Mutating a minibinder against glutamate-1-semialdehyde 2,1-aminomutase

The target is glutamate-1-semialdehyde 2,1-aminomutase from Cryptococcus neoformans var. grubii, and the sequence used here may cover just one domain. Its site combines a helical surface, where hydrophobic and polar side chains sit together, with neighbouring loops and a short strand.

Target sequence: MKKFDAREEGAISHGRTFNNSPLTMVAGATAMERILTEDALKNLNALGDWMKEEINKMFTSDESPFLMTGLGSINQFHCTLSSNQNQVLDLLFFNLLERGFWITERGLVSLSFAMTEEDVQRFIVASVEATQKVKATLK

Starting minibinder, 66 residues: QDLLDLLFIRFDPKHSEDVYRRFRQLLRAVDSSGPDDFPATYERNRDALRRARREIPARELRARAQ

Here is the predicted structure of the unmutated complex.
Amino acid sequence: MKKFDAREEGAISHGRTFNNSPLTMVAGATAMERILTEDALKNLNALGDWMKEEINKMFTSDESPFLMTGLGSINQFHCTLSSNQNQVLDLLFFNLLERGFWITERGLVSLSFAMTEEDVQRFIVASVEATQKVKATLK
Amino acid sequence: QDLLDLLFIRFDPKHSEDVYRRFRQLLRAVDSSGPDDFPATYERNRDALRRARREIPARELRARAQ
Repeated sequence: MKKFDAREEGAISHGRTFNNSPLTMVAGATAMERILTEDALKNLNALGDWMKEEINKMFTSDESPFLMTGLGSINQFHCTLSSNQNQVLDLLFFNLLERGFWITERGLVSLSFAMTEEDVQRFIVASVEATQKVKATLK
Repeated sequence: QDLLDLLFIRFDPKHSEDVYRRFRQLLRAVDSSGPDDFPATYERNRDALRRARREIPARELRARAQ
């Protein structure tokens, strides 16, 4: 069932006004929203932890000049070289962008709820390929 | 930090072929620089790479909205 107004078809704007019984609706809706949000966050954080672990396994195997740190859905690439770290991280950013993944130029990776496990698996592969390319440039 | 530090955006490079071609050419120049030339080659191309980058997400977002 879809109930739409022009705001959802042409522009994103949501009316926040509801004429409901405030005490009953707020209490029930708030409790459900907290439960769903906590479960969604736990799943997203587990996905992020798994992503970090898999990427770091490959970095160790490749003797990569990169390392990933983080907790849950927020992770950070670090350059382990002693010089040009920001330029090297920028090159990683552009090599990931070539492979269809936009992170930040400082190497921050923030998963969103739109990301599936398949998306993260593709990102792991792209990260390994991009860091191998950067390593080859610096050889 | 800023909003970009919290965003992770995936896009399909095929939908942005013209902008992606320029971006790829610039990136190839930097990727082929080698260790001795890399810092200088990156600095010469940094602004052009960043400019080309800014065009890719807008085209990808428009394509996905259809």

Every structure and every change in binding described here comes from computation, not measurement.

The binder lays its second and third helices against the target's helical surface, around Phe94. The loop after its first helix reaches toward the target's Phe101 and Trp102. Each variant is made from the working design, meaning the best so far, and is compared with it.

One would expect the R10Y variant to bind more weakly than the starting design. Arg10, in the binder's loop, rests against the target's Phe101 and forms a salt bridge with Asp119. The variant cannot be placed reliably on the target, but losing that charge pair is a plausible cause of the decline. The mutation is dropped.

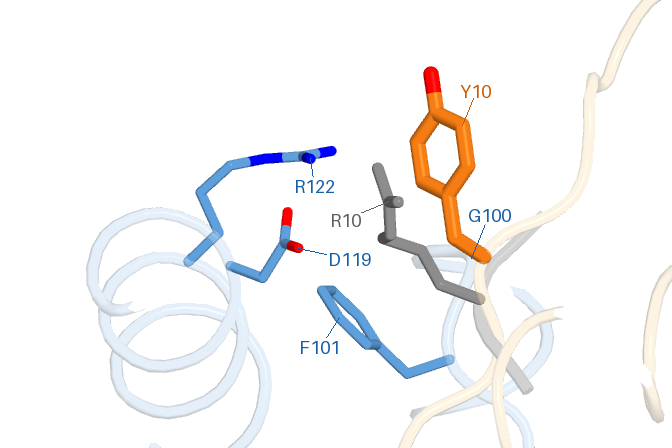
R10Y laid onto the earlier pose, with the old side chain in gray, the new one in orange, and target residues including Phe101, Asp119 and Arg122 in blue. These views use one predicted model apiece and draw its polar contacts as dashes; only those that persist from model to model count as bonds in the text.

Should L27E be made, recognition of the target is predicted to deteriorate sharply. Leu27, on the binder's second helix, nestles against the target's Phe94, Asn95 and Glu98. No dependable pose emerges, but glutamate would likely trade a greasy contact for a negative charge beside another one. Leucine stays.

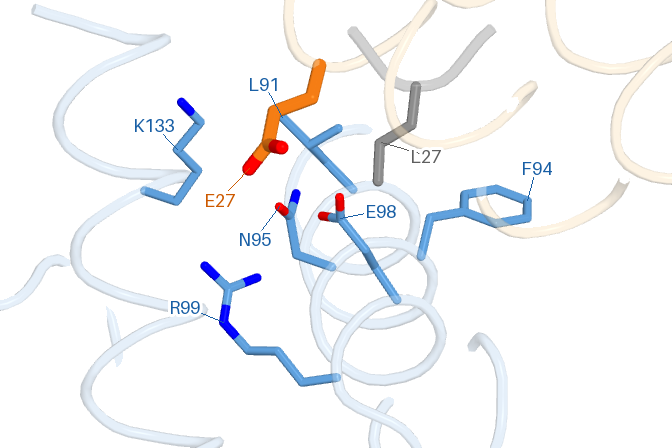
L27E laid onto the earlier pose, near the target's Phe94, Asn95 and Glu98.

Predicted binding after R10Y+F23W+V30I+L49S: much reduced. Besides removing the arginine, this set alters the binder's Phe23 and Leu49, which both touch the target's Phe94, and its Val30, which meets the target's Leu91. The new contacts are uncertain, the blame cannot be divided, and none of the mutations is kept.

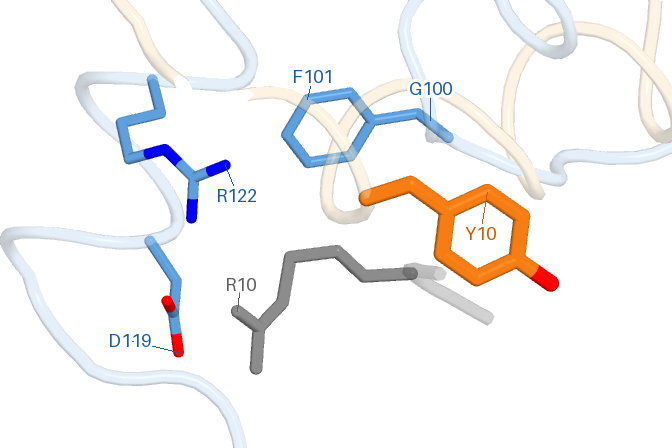
R10Y from this variant, laid onto the earlier pose beside the target's Phe101, Asp119 and Arg122.

L4H+L7E+L27W+F38K is computed to be far looser than the working design. The binder's Leu4 and Leu7 only graze the target, but its Phe38, on the third helix, sits among the target's Gln87, Val88, Leu91 and Leu138. Lysine may suit that largely hydrophobic patch poorly, and tryptophan may crowd binder position 27. There is no trustworthy pose to check either idea, and the set is discarded.

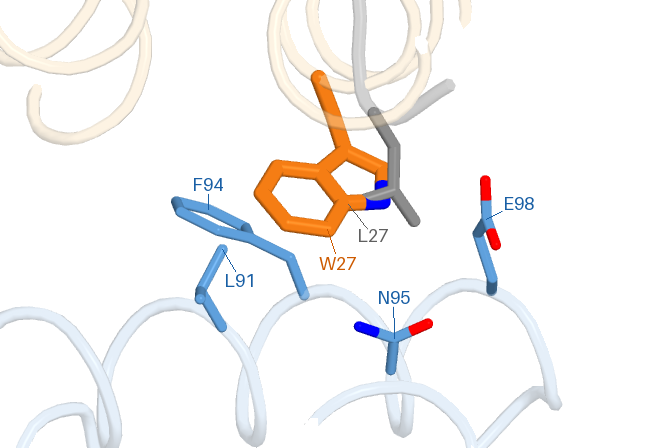
L27W with the target's Leu91, Phe94, Asn95 and Glu98.

One would expect the L27T variant to bind far more weakly than the working design. Its placement is unresolved, but threonine adds no charge, so repulsion cannot explain every loss at this position. More likely, the binder needs leucine's hydrophobic fit against the target's Phe94. Leu27 is retained.

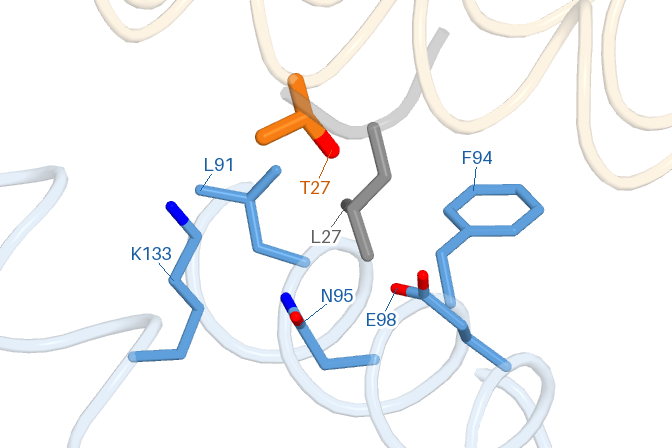
L27T near the target's Phe94, Asn95 and Glu98.

Should R10E be made, modelled recognition deteriorates. The binder's salt bridge partner for target Asp119 becomes an acid itself. Where the glutamate settles is unclear, but it cannot supply that pairing, and it is not adopted.

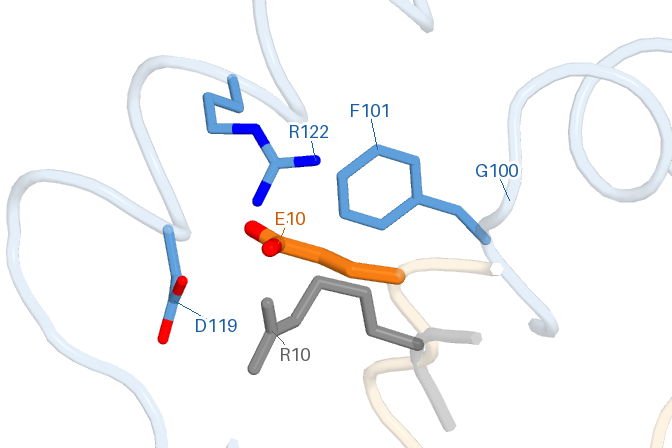
R10E laid onto the earlier pose, near the target's Phe101, Asp119 and Arg122.

Predicted binding after Y20I+F23Y+P39V: greatly reduced. The binder's Tyr20 and Pro39 make only glancing contact, whereas its Phe23 lies against the target's Phe94, Leu97 and Glu98. Burying a hydroxyl there could be costly, though the other mutations might disturb the binder's helices. The pose is uncertain, and the variant is set aside.

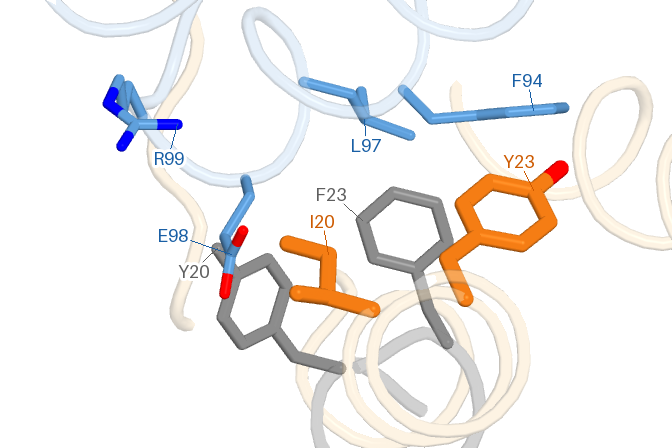
F23Y and Y20I near the target's Phe94, Leu97 and Glu98.

F8L+F11S+L49F+I56D is modelled as much looser than the working design. The binder's Phe8 fits among the target's Phe101, Val109, Met115 and Phe123, while binder residues Phe11 and Ile56 both touch the target's Leu97. Serine and aspartate would give that leucine polar neighbours, and binder position 49 gains bulk beside the target's Phe94. Either could hurt, but no firm pose is available, and the working design stands.

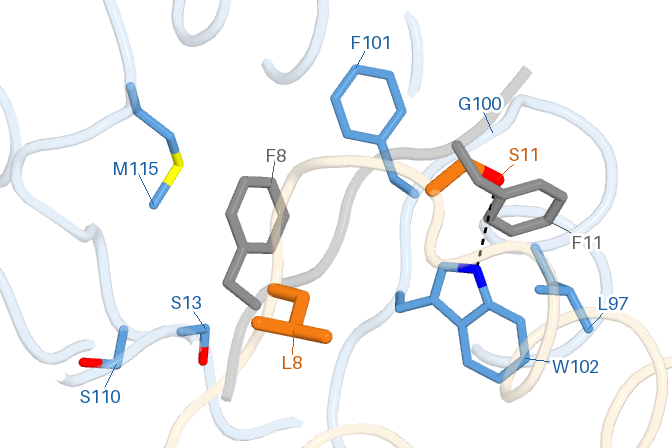
F8L and F11S with target residues including Leu97, Phe101, Trp102 and Met115.

One would expect the R10T variant to bind far more weakly than the working design. Threonine is short and neutral, so it presumably gives up the bridge to the target's Asp119. With no reliable structure, the contacts do not explain why it fares worse than tyrosine or glutamate. Arginine stays.

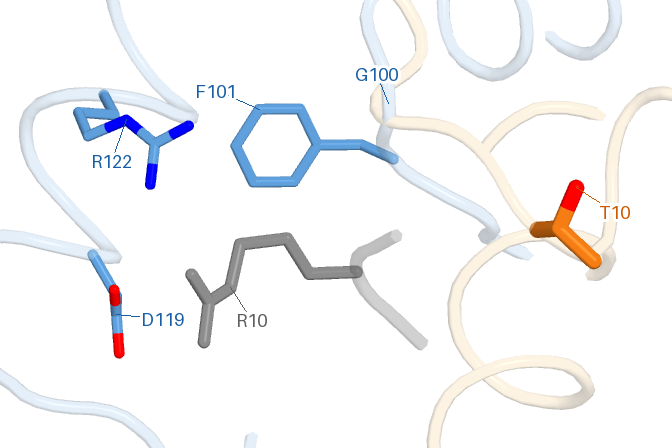
R10T laid onto the earlier pose, with the target's Gly100, Phe101, Asp119 and Arg122.

Should D5Q+R10H+V30F+S33G be made, recognition is expected to fall steeply. The binder's Asp5 and Ser33 hardly meet the target. Histidine probably cannot replace arginine opposite the target's Asp119, phenylalanine may crowd the target's Leu91, and glycine can loosen a helix. The variant has no convincing placement and is dropped.

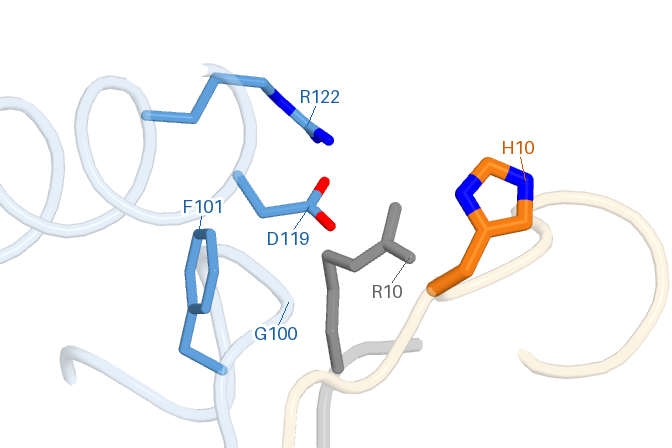
R10H laid onto the earlier pose, beside the target's Phe101, Asp119 and Arg122.

Computed binding after F11L+Y20F+F23Y+P39S: much reduced. Binder positions 11, 20 and 23 all border the target's Leu97, so even conservative swaps may add up. Tyrosine at 23 again accompanies a loss, but it is never tried alone and its contacts are unknown. Nothing is carried forward.

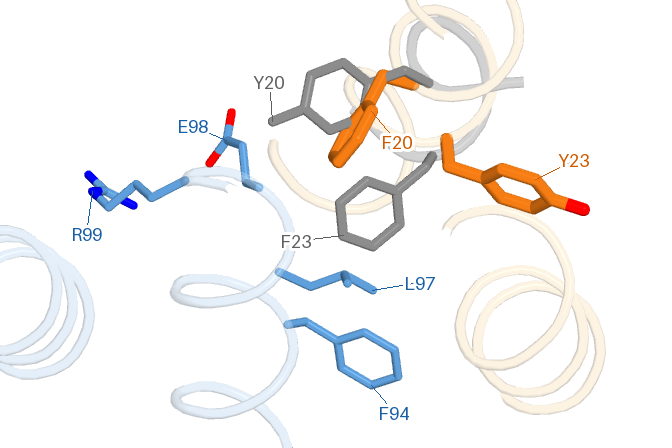
F23Y and Y20F laid onto the earlier pose, near the target's Phe94, Leu97 and Glu98.

F23K+F38Q+Y42A+E43T is predicted to be far looser than the working design. It strips away aromatic rings that cover the target's Leu91, Phe94 and Leu97. It also replaces the binder's Tyr42 and Glu43, which hydrogen bond to the target's Asp90 and Gln87 respectively. No clear pose results, plausibly because so much interface goes at once, and the set is rejected.

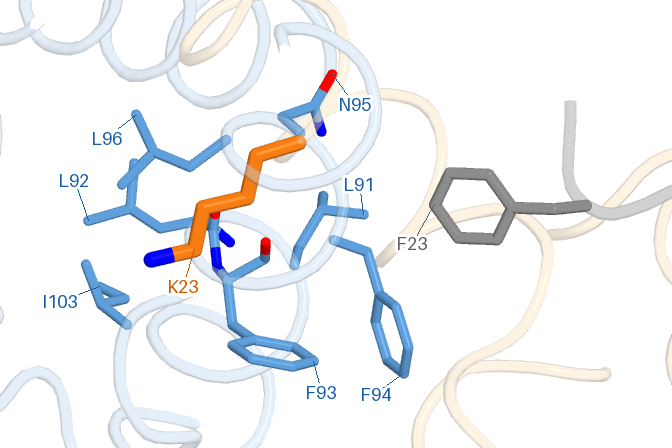
F23K with target residues including Leu91, Phe94 and Asn95.

One would expect the F8L+F11M+R50K variant to bind more tightly than the working design. The pose shifts. The binder's Leu8 meets the target's Phe101 and Asp119, its Met11 holds no steady contact, and its Lys50 pairs with target Glu105 where arginine paired with Asp90. Meanwhile the binder's Leu6 settles against the target's Phe101 and Val109 and makes a backbone hydrogen bond with Ser110. This reseating may explain the gain, though no single mutation can be credited. The variant becomes the working design.

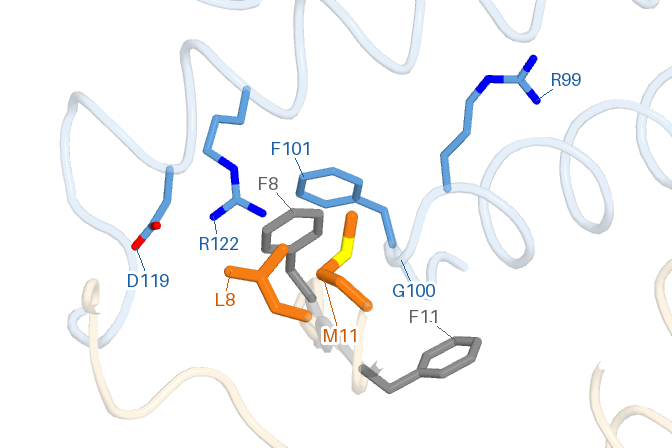
F8L and F11M, with the old binder laid onto the new pose, near the target's Gly100, Phe101 and Asp119.

Should L4F be made, recognition is predicted to improve. Leu4, on the binder's first helix, only brushes the target's Thr104 and Ser110, whereas phenylalanine lies against the target's Trp102 and makes a backbone hydrogen bond to it. The pose moves again: binder Leu6 loses its new contacts, but binder Leu7 reaches the target's Ser110 and Ser112, and binder Leu8 reaches target Val109. The aromatic pairing probably helps seat the loop. Phe4 is kept.

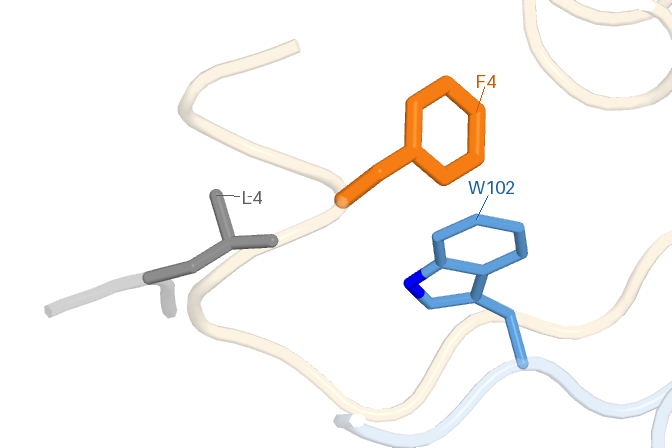
L4F, with the old binder laid onto the new pose, beside the target's Trp102.

Predicted binding after F4Y+L8R+I9V+R10E: greatly reduced. In a shifted pose, binder Tyr4 leaves the target's Trp102 for Thr104, and binder Val9 bonds to the backbone of target Gly100 instead of Trp102. Binder Glu10 holds no lasting contact. Binder Arg8 takes over the bridge to target Asp119, but sits near the target's positive Arg122 and gives up leucine's contacts with Val109, Met115 and Phe123. A relocated salt bridge apparently cannot repay these losses, and the set is discarded.

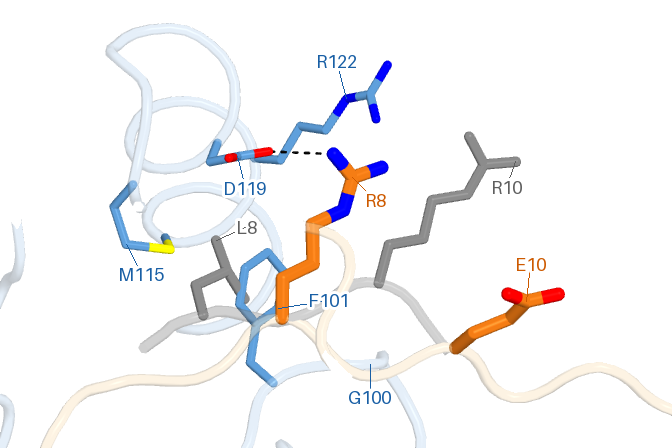
L8R and R10E, with the old binder laid onto the new pose, near the target's Phe101, Met115, Asp119 and Arg122.

M11V+F23L+D31Q+R53A is computed to be tighter than the working design. Binder Gln31 keeps aspartate's hydrogen bond to the target's Asn95, adds contact with Leu91 and removes a negative charge near Glu98. Binder Val11 retains a backbone bond to target Gly100, and the smaller Leu23 and Ala53 still touch target Phe94. The bridge from binder Arg53 to target Glu105 goes, but binder Lys50 now pairs with both Asp90 and Glu105. Relief of repulsion may contribute, though no variant isolates it. All four mutations are kept.

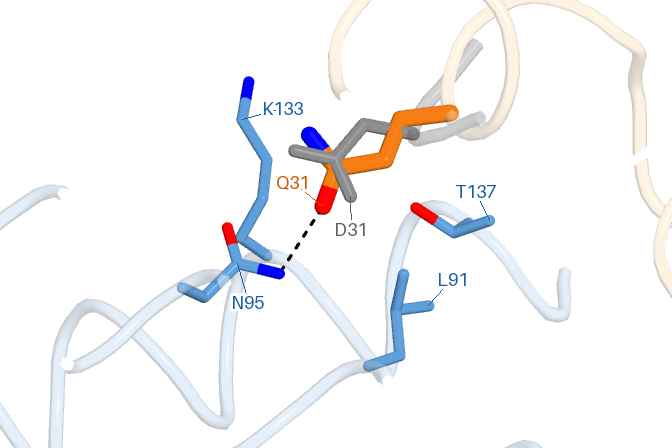
D31Q with the target's Leu91, Asn95, Lys133 and Thr137.

The best design overall carries L4F+F8L+F11V+F23L+D31Q+R50K+R53A. It is predicted to bind far better than the start, and its interface is modelled with confidence.

Final minibinder: QDLFDLLLIRVDPKHSEDVYRRLRQLLRAVQSSGPDDFPATYERNRDALKRAAREIPARELRARAQ

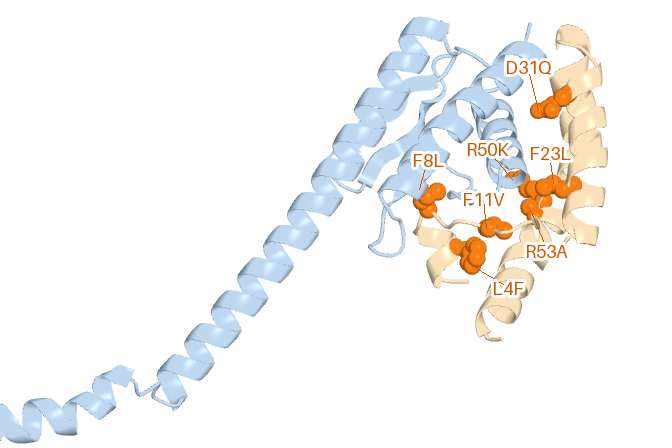
The final complex, with the target in pale blue, the binder in pale orange and the side chains that differ from the start as orange spheres.

Against this target's helical surface, the predictions favor hydrophobic cover: binder Leu23, Leu27, Tyr42 and Leu49 around the target's Phe94, and binder Phe38 against the target's Leu91 and Leu138. At the edges they favor polar partners, with a neutral Gln31 facing target Asn95 and positive residues at binder positions 50 and 54 facing the acidic patch of Asp90 and Glu105.

Along the target's loops and strand, they favor phenylalanine at binder position 4 against Trp102, a hydrophobic residue at 8 beside Phe101, and arginine at 10 opposite Asp119, with backbone hydrogen bonds from positions 8, 9 and 11. They argue most directly against replacing the binder's Arg10 or making its Leu27 polar. Less certainly, since the evidence comes from combined mutations, they also disfavor charges at binder positions 8, 23 and 38, and anything larger than phenylalanine at 23.